Q: One residue stands out at this site: a phenylalanine on a helix of the target, a GrpB family protein from Halieaceae. The binder is a nanobody, and each chain is numbered straight along the sequence shown, not by an antibody scheme.
Target: MIELYKIEDIQLQIDSTAEQLIARCTALLPDASIHHIGSSSIPGALTKGDVDILVVAEHNRYADARRSLDEVFSHNPDMAPEEGFTSYSGCHHGCDYGVQLVAQDDSKCGFLAFRQALVANSALLQEYNAIKRSAQSGSMEDYRAAKAAFVERILSQVTAWHGARAQPNDG
Starting binder: QVQLVESGGGLVQAGGSLRLSCAASGSTSNIIEIGWYRQAPGKQRELVAAIFFGISTDYADSVKGRFTLSRDNAKNTVYLQMNSLKPEDTAVYYCNVAKGNSYWGQGTQVTVSS

The two are predicted to dock like this:
Amino acid sequence: MIELYKIEDIQLQIDSTAEQLIARCTALLPDASIHHIGSSSIPGALTKGDVDILVVAEHNRYADARRSLDEVFSHNPDMAPEEGFTSYSGCHHGCDYGVQLVAQDDSKCGFLAFRQALVANSALLQEYNAIKRSAQSGSMEDYRAAKAAFVERILSQVTAWHGARAQPNDG
Amino acid sequence: QVQLVESGGGLVQAGGSLRLSCAASGSTSNIIEIGWYRQAPGKQRELVAAIFFGISTDYADSVKGRFTLSRDNAKNTVYLQMNSLKPEDTAVYYCNVAKGNSYWGQGTQVTVSS
């Protein structure tokens, strides 16, 4: 089953790793948007204790960004590079991490919107944690289906809001 | 609204390689998750590998280091490169997309002989 921790139990390790990775990426890529993402970036979230850093480069800067990151980080052997996306992985003082380089693209930035919704709403976070706890005793297929449905529901609400571009009360 | 067509299965000797392909068509924007499951005779279907939000990968422990996901977004195709195949990898492999509903391919048979 999935081993999960409350972020508060391992906060110092997560913070140290995230700070180091963000500092390195910022120094290499001052024009990129750099974000701590995933469950370890959400206060109160159940997490595996790994750190993920999202690096968003404009399309015309992606190739240069990749060359810079290639010199510092190792490619993730579990994820082949694709057009506009390169995954890196490593370990910092026992903390597994990923660095995810993306060309700016609404579909890959959905992870940022999802994170923001959970940070802003504790009831949504509790629901998400409940789904994760069910994975400890249930099937992986059911867990992943529930997770994907939850994520889609959250993103639908955000997309409808931004896509409408209208006053909030248009309803 | 998403149609999935799998290919690349077959018979291979242990230690060999295969590459599975899953071509997606229809409403393929904003996919939350895409990946591969497998089902061996008499067993429950299990996750093999998946990409969440296009950036976060998860692999079954039994395939880590041997199987690799990749995508060709221009062709709306996801691949599963399977190396160092073992007889226990024998199963029907299914492509899965989560977008509103869960969509499944027809499955492709992989048989690994010892």
How does the starting binder meet that phenylalanine?

A: The phenylalanine is the target's F111, and three residues of the binder's second loop, CDR2, pack against it: F52, F53 and I55. Around them, the binder's I32 sits on the target's A148, V151 and E152, while its E33 and D58 each form a salt bridge with the target's R144. The structures and the changes in binding are all a computational model's predictions; none of them has been observed.

Q: Take G54R first, in CDR2. Would the G54R variant bind the target less well than the starting design?

A: No, it is predicted to bind far better, and it becomes the running best. G54 has no side chain and only grazes the target's E82, F85 and K108. R54 packs on the target's F111, and the neighbouring I55 picks up Q100. There are costs, since F52 loses its packing on F111 and T57 its packing on M79. The likely reason for the gain is size: a long side chain covers surface that glycine leaves bare.

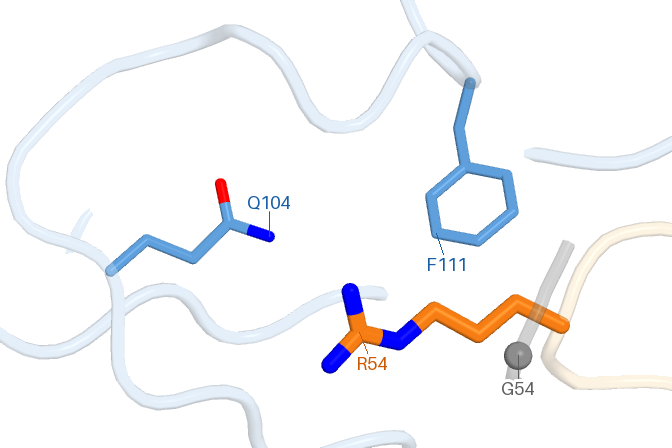
G54R, with the old side chain in gray, the new one in orange and the target's Q104 and F111 in blue. Only one of the repeated predictions is pictured each time, with dashes for its possible hydrogen bonds; the text follows the consensus of the predictions, so the two can differ.

Q: Next come two replacements together, F52E in CDR2 and G100F in CDR3. Does the F52E, G100F variant hold on to the target more tightly?

A: Seemingly not; its predicted grip loosens greatly, and the running best stays. Before the change, F52 packs on the target's K147 and V151, and the backbone of G100 hydrogen-bonds to E152. The model gives no trustworthy placement for the variant, so its new contacts can't be read. E52 would set a charge against V151 where a greasy ring had been, which may hurt, but the pair doesn't show which replacement does the damage.

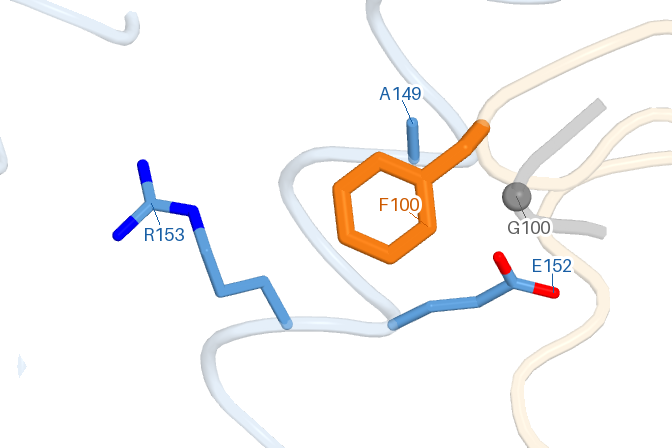
G100F, laid onto the earlier design's pose, with the target's A149, E152 and R153.

Q: A50 lies at the start of CDR2, close to the target's R144 but with little contact. Is A50Y likely to make the binder stickier toward the target?

A: No, likely far less sticky, by the model's prediction, so A50 stays. Here a single replacement is enough to leave the model without a reliable pose. Tyrosine is much bulkier than alanine, and the plausible inference is that this spot has no room for it.

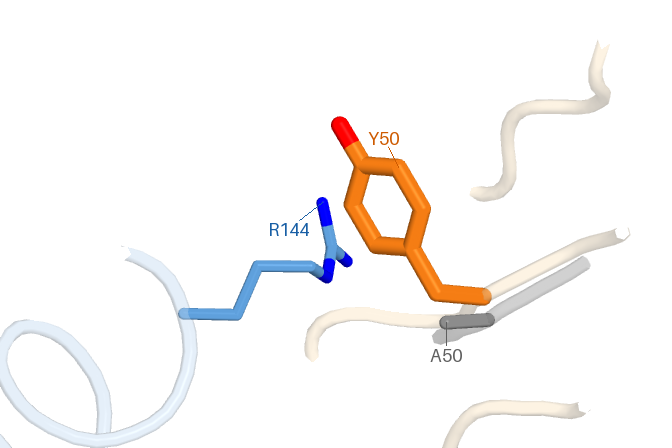
A50Y, laid onto the earlier design's pose, with the target's R144.

Q: Now three at once: N30R in CDR1, with F53M and S56L in CDR2. Does this set impair binding of the binder to the target?

A: No, it is predicted to improve binding, and all three replacements join the running best. R30 packs on the target's W161, where N30 made only slight contact with E152. M53 keeps G110, F111 and V151 but gives up F114 and L155. L56 packs on D52, Q100 and F111, where S56 had no steady partner. The whole pose shifts too: F52 and T57 regain F111 and M79, while G100 loses its backbone hydrogen bond to E152. More greasy contact at F111 probably helps, though the set can't say how much each replacement contributes.

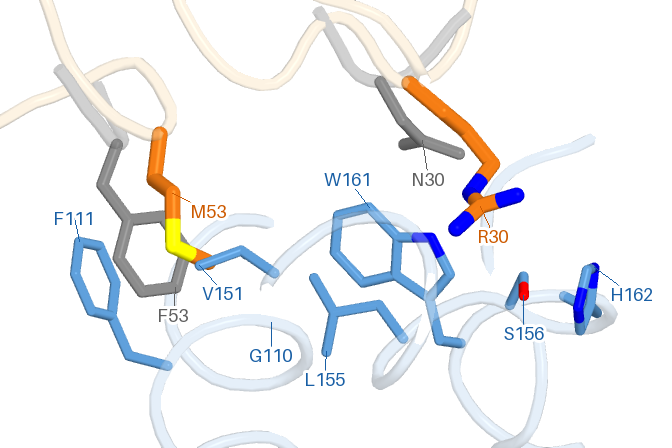
F53M and N30R, with the target's G110, F111, V151, L155, S156, W161 and H162.

Q: L56 can be tested alone. Would the L56T variant bind the target less well than the running best?

A: Yes, less well, according to the prediction, so L56 is kept. T56 has no steady contact with the target, and D52, Q100 and F111 all lose their partner. Other contacts go as well: R30 with W161, F52 with F111 and T57 with M79. Threonine is smaller and more polar than leucine, which probably makes it a poorer match for F111.

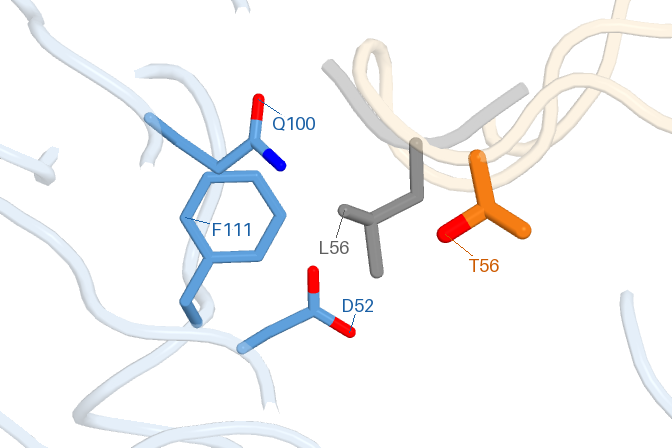
L56T, with the target's D52, Q100 and F111.

Q: Three replacements again: R30M and I32M in CDR1, and I55L in CDR2. Does this variant hold on to the target more tightly?

A: Seemingly not; its grip is expected to be far weaker, and none of the three is taken up. In the running best, R30 packs on the target's W161, I32 on A148, V151 and E152, and I55 on F85, Q100, S107 and F111. The variant has no dependable pose. Every new side chain is still greasy, so loss of greasiness at I32 or I55 is not the explanation; a poorer fit of shape is possible, but the contacts don't settle it.

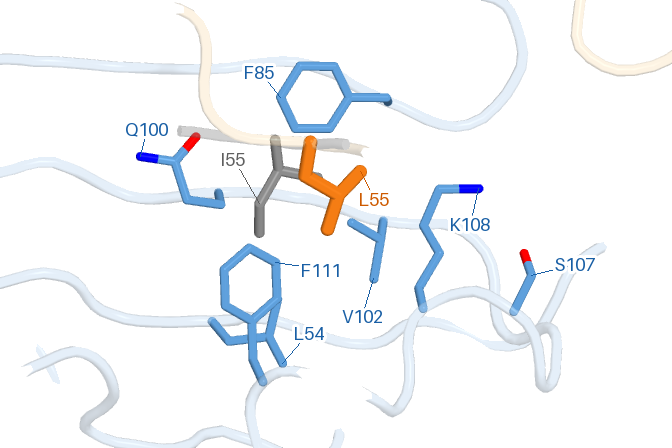
I55L, with the target's L54, F85, Q100, V102, S107, K108 and F111.

Q: R54G would return position 54 to glycine, and it comes with G100A in CDR3. Is R54G with G100A likely to make the binder stickier toward the target?

A: Yes, likely stickier, the model predicts, and this pair becomes the running best. Since the pose shifted, R54 no longer packs on F111. Its side chain hydrogen-bonds to the backbone of the target's D106 and sits near R165, another positive charge. Removing that repulsion may help, which would explain how arginine can be useful in one pose and dispensable in another. A100 makes as little contact as G100 did, although the neighbouring K99 gains a backbone hydrogen bond with A149. The two replacements are not separated.

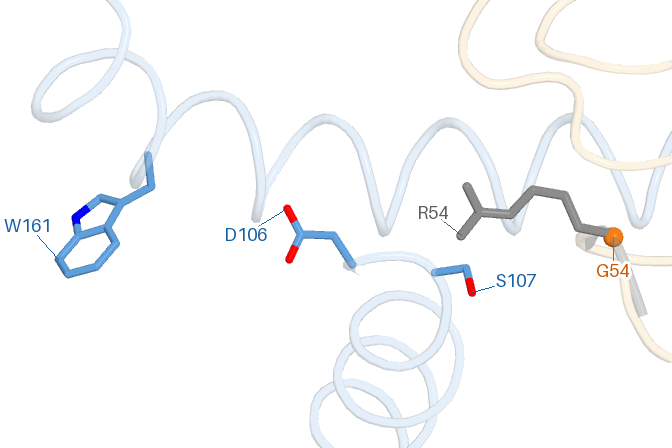
R54G, with the target's D106, S107 and W161.

Q: A100 lies near the target's A149 and E152. Does A100R impair binding of this binder to the target?

A: No; binding is predicted to be left about as it was, and A100 stays in the running best. R100 touches A149 and E152 as lightly as A100 does. An arginine near a glutamate might be expected to pair with it, but no salt bridge appears in the model, which fits the flat result.

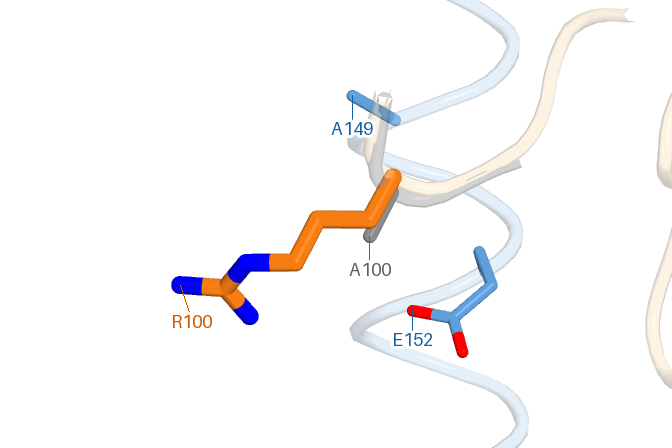
A100R, with the target's A149 and E152.

Q: R30N and M53F would bring back two starting residues, and E33D in CDR1 comes with them. Would this variant bind the target less well than the running best?

A: Yes, far less well by prediction, and the running best is unchanged. E33 forms a salt bridge with the target's R144, M53 packs on G110, F111 and V151, and R30 only brushes T159. The model can't place the variant with confidence. D33 keeps the charge on a shorter side chain, so it may not reach R144 as well, but this remains a guess while the three replacements are tied together.

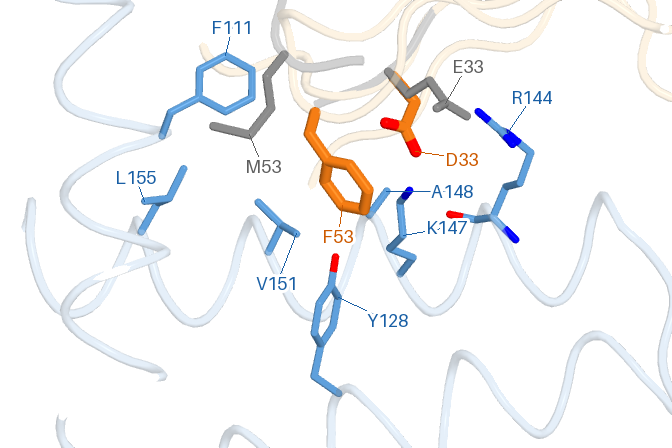
M53F and E33D, laid onto the earlier design's pose, with the target's F111, Y128, R144, K147, A148, V151 and L155.

Q: L56T returns, this time with A100Y. Does the L56T, A100Y variant hold on to the target more tightly?

A: Seemingly not; the model expects a looser grip, and both positions stay as they were. Y100 does pack on the target's A149 and E152, but T56 only skims D52, Q100 and F111. The framework residue T68 also loses P77, M79 and A80. Since L56T alone was also predicted to weaken binding, the loss of leucine is a likely cause, while the effect of Y100 remains unknown.

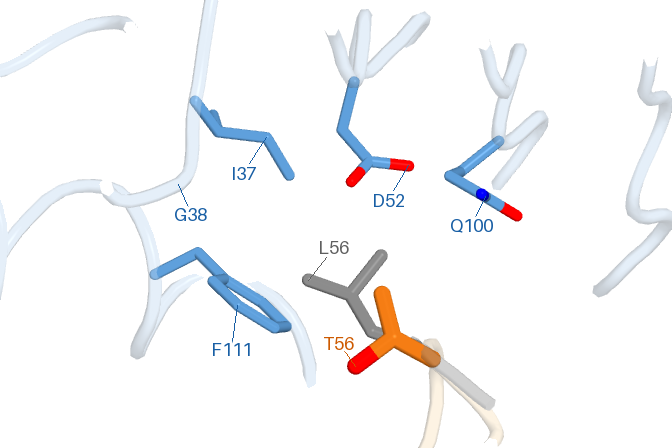
L56T, with the target's I37, G38, D52, Q100 and F111.

Q: What about I55V and D58E in CDR2, with A98Q at the start of CDR3? Is this set likely to make the binder stickier toward the target?

A: No, likely unchanged, the prediction says, so the running best stands. V55 still packs on the target's F85, Q100 and F111, losing only V102. E58 keeps its salt bridge with K48 but not the one with R144, though it still packs there. Q98 adds packing on A145 and A148, while K99 loses its backbone bond with A149. Each replacement is mild in size or charge, and the gains and losses seem to balance.

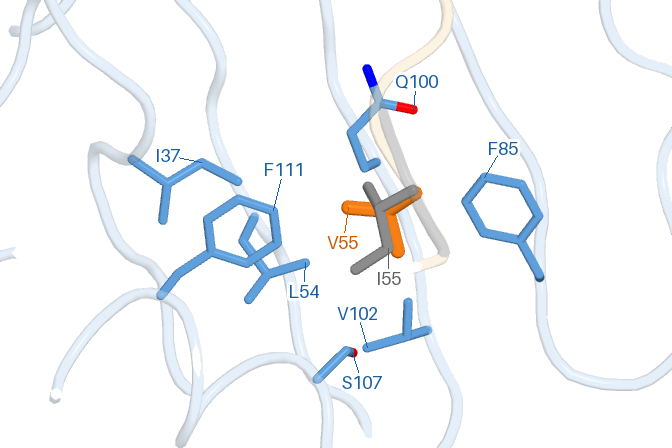
I55V, with the target's I37, L54, F85, Q100, V102, S107 and F111.

Q: Then I32L in CDR1 with D58S in CDR2. Does the pair impair binding of this binder to the target?

A: Yes, binding is predicted to be badly impaired, and neither replacement is carried forward. I32 packs on the target's A148, V151 and E152, and D58 bridges to both K48 and R144. S58 has no charge to offer those two positive residues, a plausible source of harm. Yet L32 changes the shape of a buried contact at the same time, and with no reliable pose the blame can't be divided.

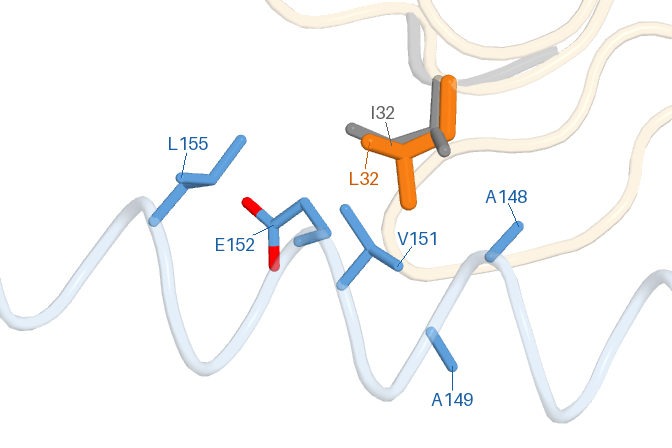
I32L, laid onto the earlier design's pose, with the target's A148, A149, V151, E152 and L155.

Q: I55G and L56Q change two neighbours that both pack on the target's F111. Would this variant bind the target less well than the running best?

A: Yes, much less well, on the model's reckoning, so I55 and L56 both remain. I55 also covers F85, Q100 and V102, and L56 covers D52 and Q100. The variant has no pose worth reading. G55 has no side chain and Q56 is polar, so the pair probably strips away much of the greasy cover over F111, in shares that can't be told apart.

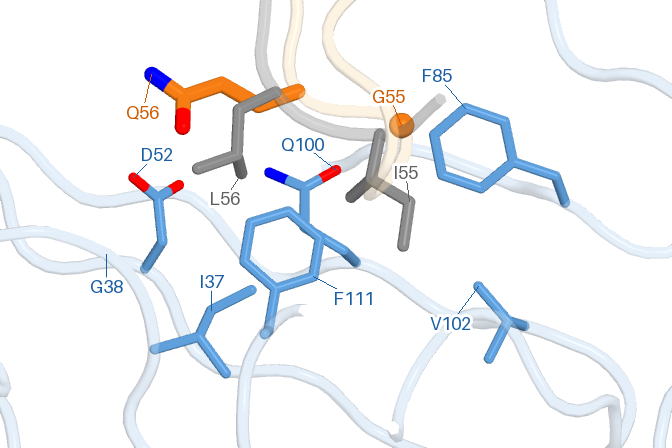
I55G and L56Q, laid onto the earlier design's pose, with the target's I37, G38, D52, F85, Q100, V102 and F111.

Q: Here D58E stands alone. Does the D58E variant hold on to the target more tightly?

A: Seemingly not; its grip is predicted to stay similar, and D58 is retained. E58 holds the salt bridge with the target's K48 and still packs on R144, though its salt bridge with R144 is gone. Keeping the negative charge is probably what matters, with the extra length making little difference.

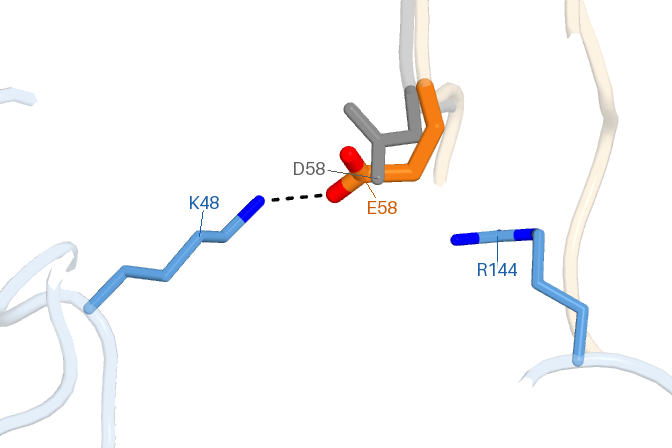
D58E, with the target's K48 and R144.

Q: L56N now comes with K99H in CDR3. Is this pair likely to make the binder stickier toward the target?

A: No, likely less sticky, as the model sees it, and the running best holds. N56 has only faint contact with the target's D52 and F111. H99 keeps the backbone bond with A149 and adds packing on E152, and R30 also reaches E152, but T68 again loses P77, M79 and A80. A polar side chain facing F111 is the likelier weakness, although K99H is not tested separately.

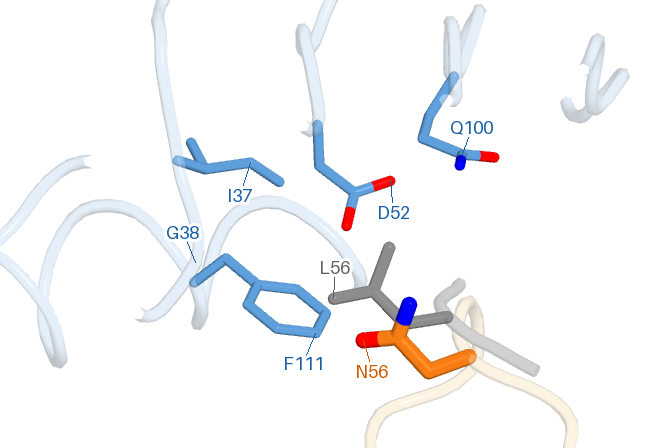
L56N, with the target's I37, G38, D52, Q100 and F111.

Q: G54 has now been both glycine and arginine. Does G54S impair binding of this binder to the target?

A: No; binding is predicted to be left intact, with no gain to carry forward. S54 grazes the target's F85 just as G54 does. Nearby, Y59 switches its hydrogen bond from the backbone of D78 to its side chain, and R71 loses its packing on M79. Serine is small, so it probably changes little here.

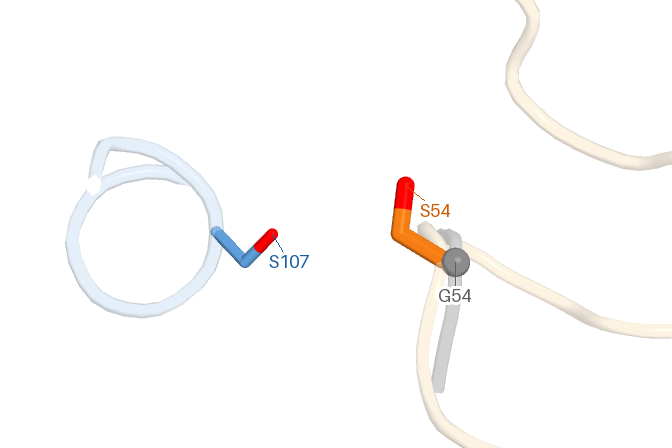
G54S, with the target's S107.

Q: Y59, at the end of CDR2, packs on the target's D78 and hydrogen-bonds to its backbone. Would the Y59P variant bind the target less well than the running best?

A: No, about as well, by prediction, and Y59 stays. P59 gives up the side-chain hydrogen bond but still packs on D78. The backbone of G65 gains a hydrogen bond to D78, and L47 gains packing on M140, which may make up for the loss.

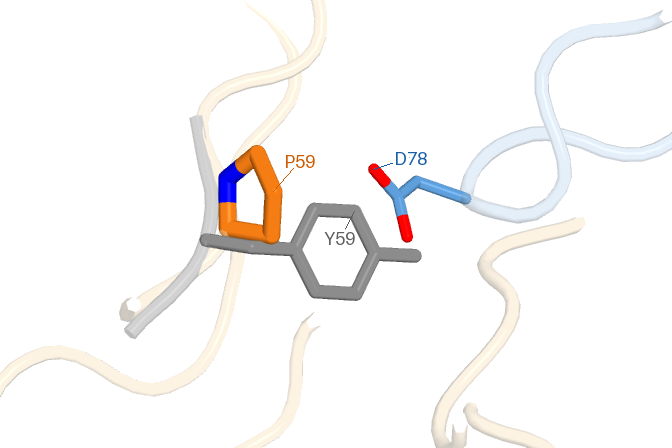
Y59P, with the target's D78.

Q: And S102P, in CDR3? Does the S102P variant hold on to the target more tightly?

A: Seemingly not; the predicted grip stays similar, and S102 is left in place. P102 packs on the target's A145, which S102 only brushes. One more contact with a small alanine at the edge is probably worth little.

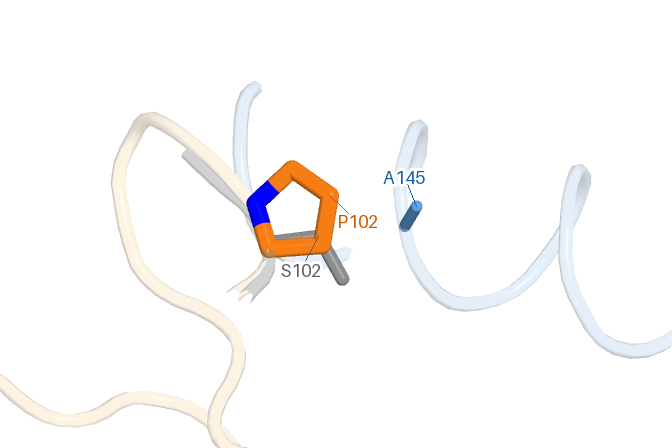
S102P, with the target's A145.

Q: Which design ends up best?

A: The running best set by R54G with G100A. It differs from the start by N30R, F53M, S56L and G100A, with glycine back at position 54, and it is predicted to bind far better than the starting design.
Final binder: QVQLVESGGGLVQAGGSLRLSCAASGSTSRIIEIGWYRQAPGKQRELVAAIFMGILTDYADSVKGRFTLSRDNAKNTVYLQMNSLKPEDTAVYYCNVAKANSYWGQGTQVTVSS

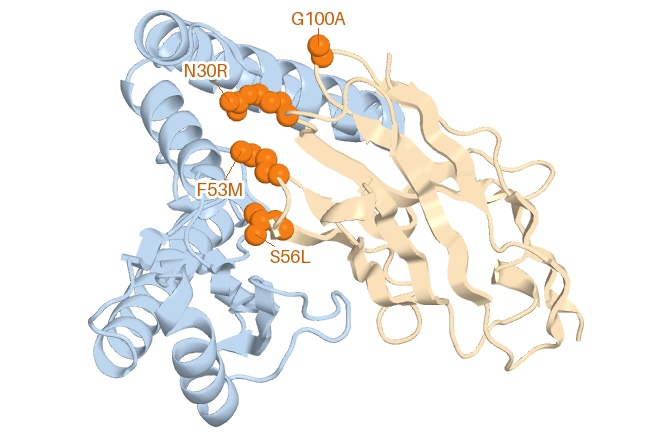
The whole final complex, target in pale blue and binder in pale orange, with the side chains that differ from the start as orange spheres.

Q: So what does this target want from a binder?

A: The predictions favor a greasy CDR2 surface over the target's F111, with F52, M53, I55 and L56 all packing there. Position 56 is the clearest case: leucine is favored, threonine alone weakens the predicted binding, and the variants with asparagine or glutamine also fall. At 55, valine appears tolerable, while the sets containing leucine or glycine fail for reasons that stay shared with their partners. I32 is best left alone, since both sets that change it do far worse.

The target's positive residues, K48 and R144, call for negative charge. D58 can become glutamate at little predicted cost, but the one set that removes its charge fares far worse. E33 also pairs with R144, and shortening it is unproven rather than excluded.

Position 50 should stay small, as tyrosine there is heavily penalized on its own. Position 54 depends on the pose: arginine helps the starting design, yet glycine or serine suits the final one. Positions 59 and 102 tolerate the single replacements tried, and so does 100 with arginine, so they look like poor places to seek large gains. What to avoid, then, is polar side chains facing F111, bulk at position 50, and loss of the negative charge facing K48 and R144.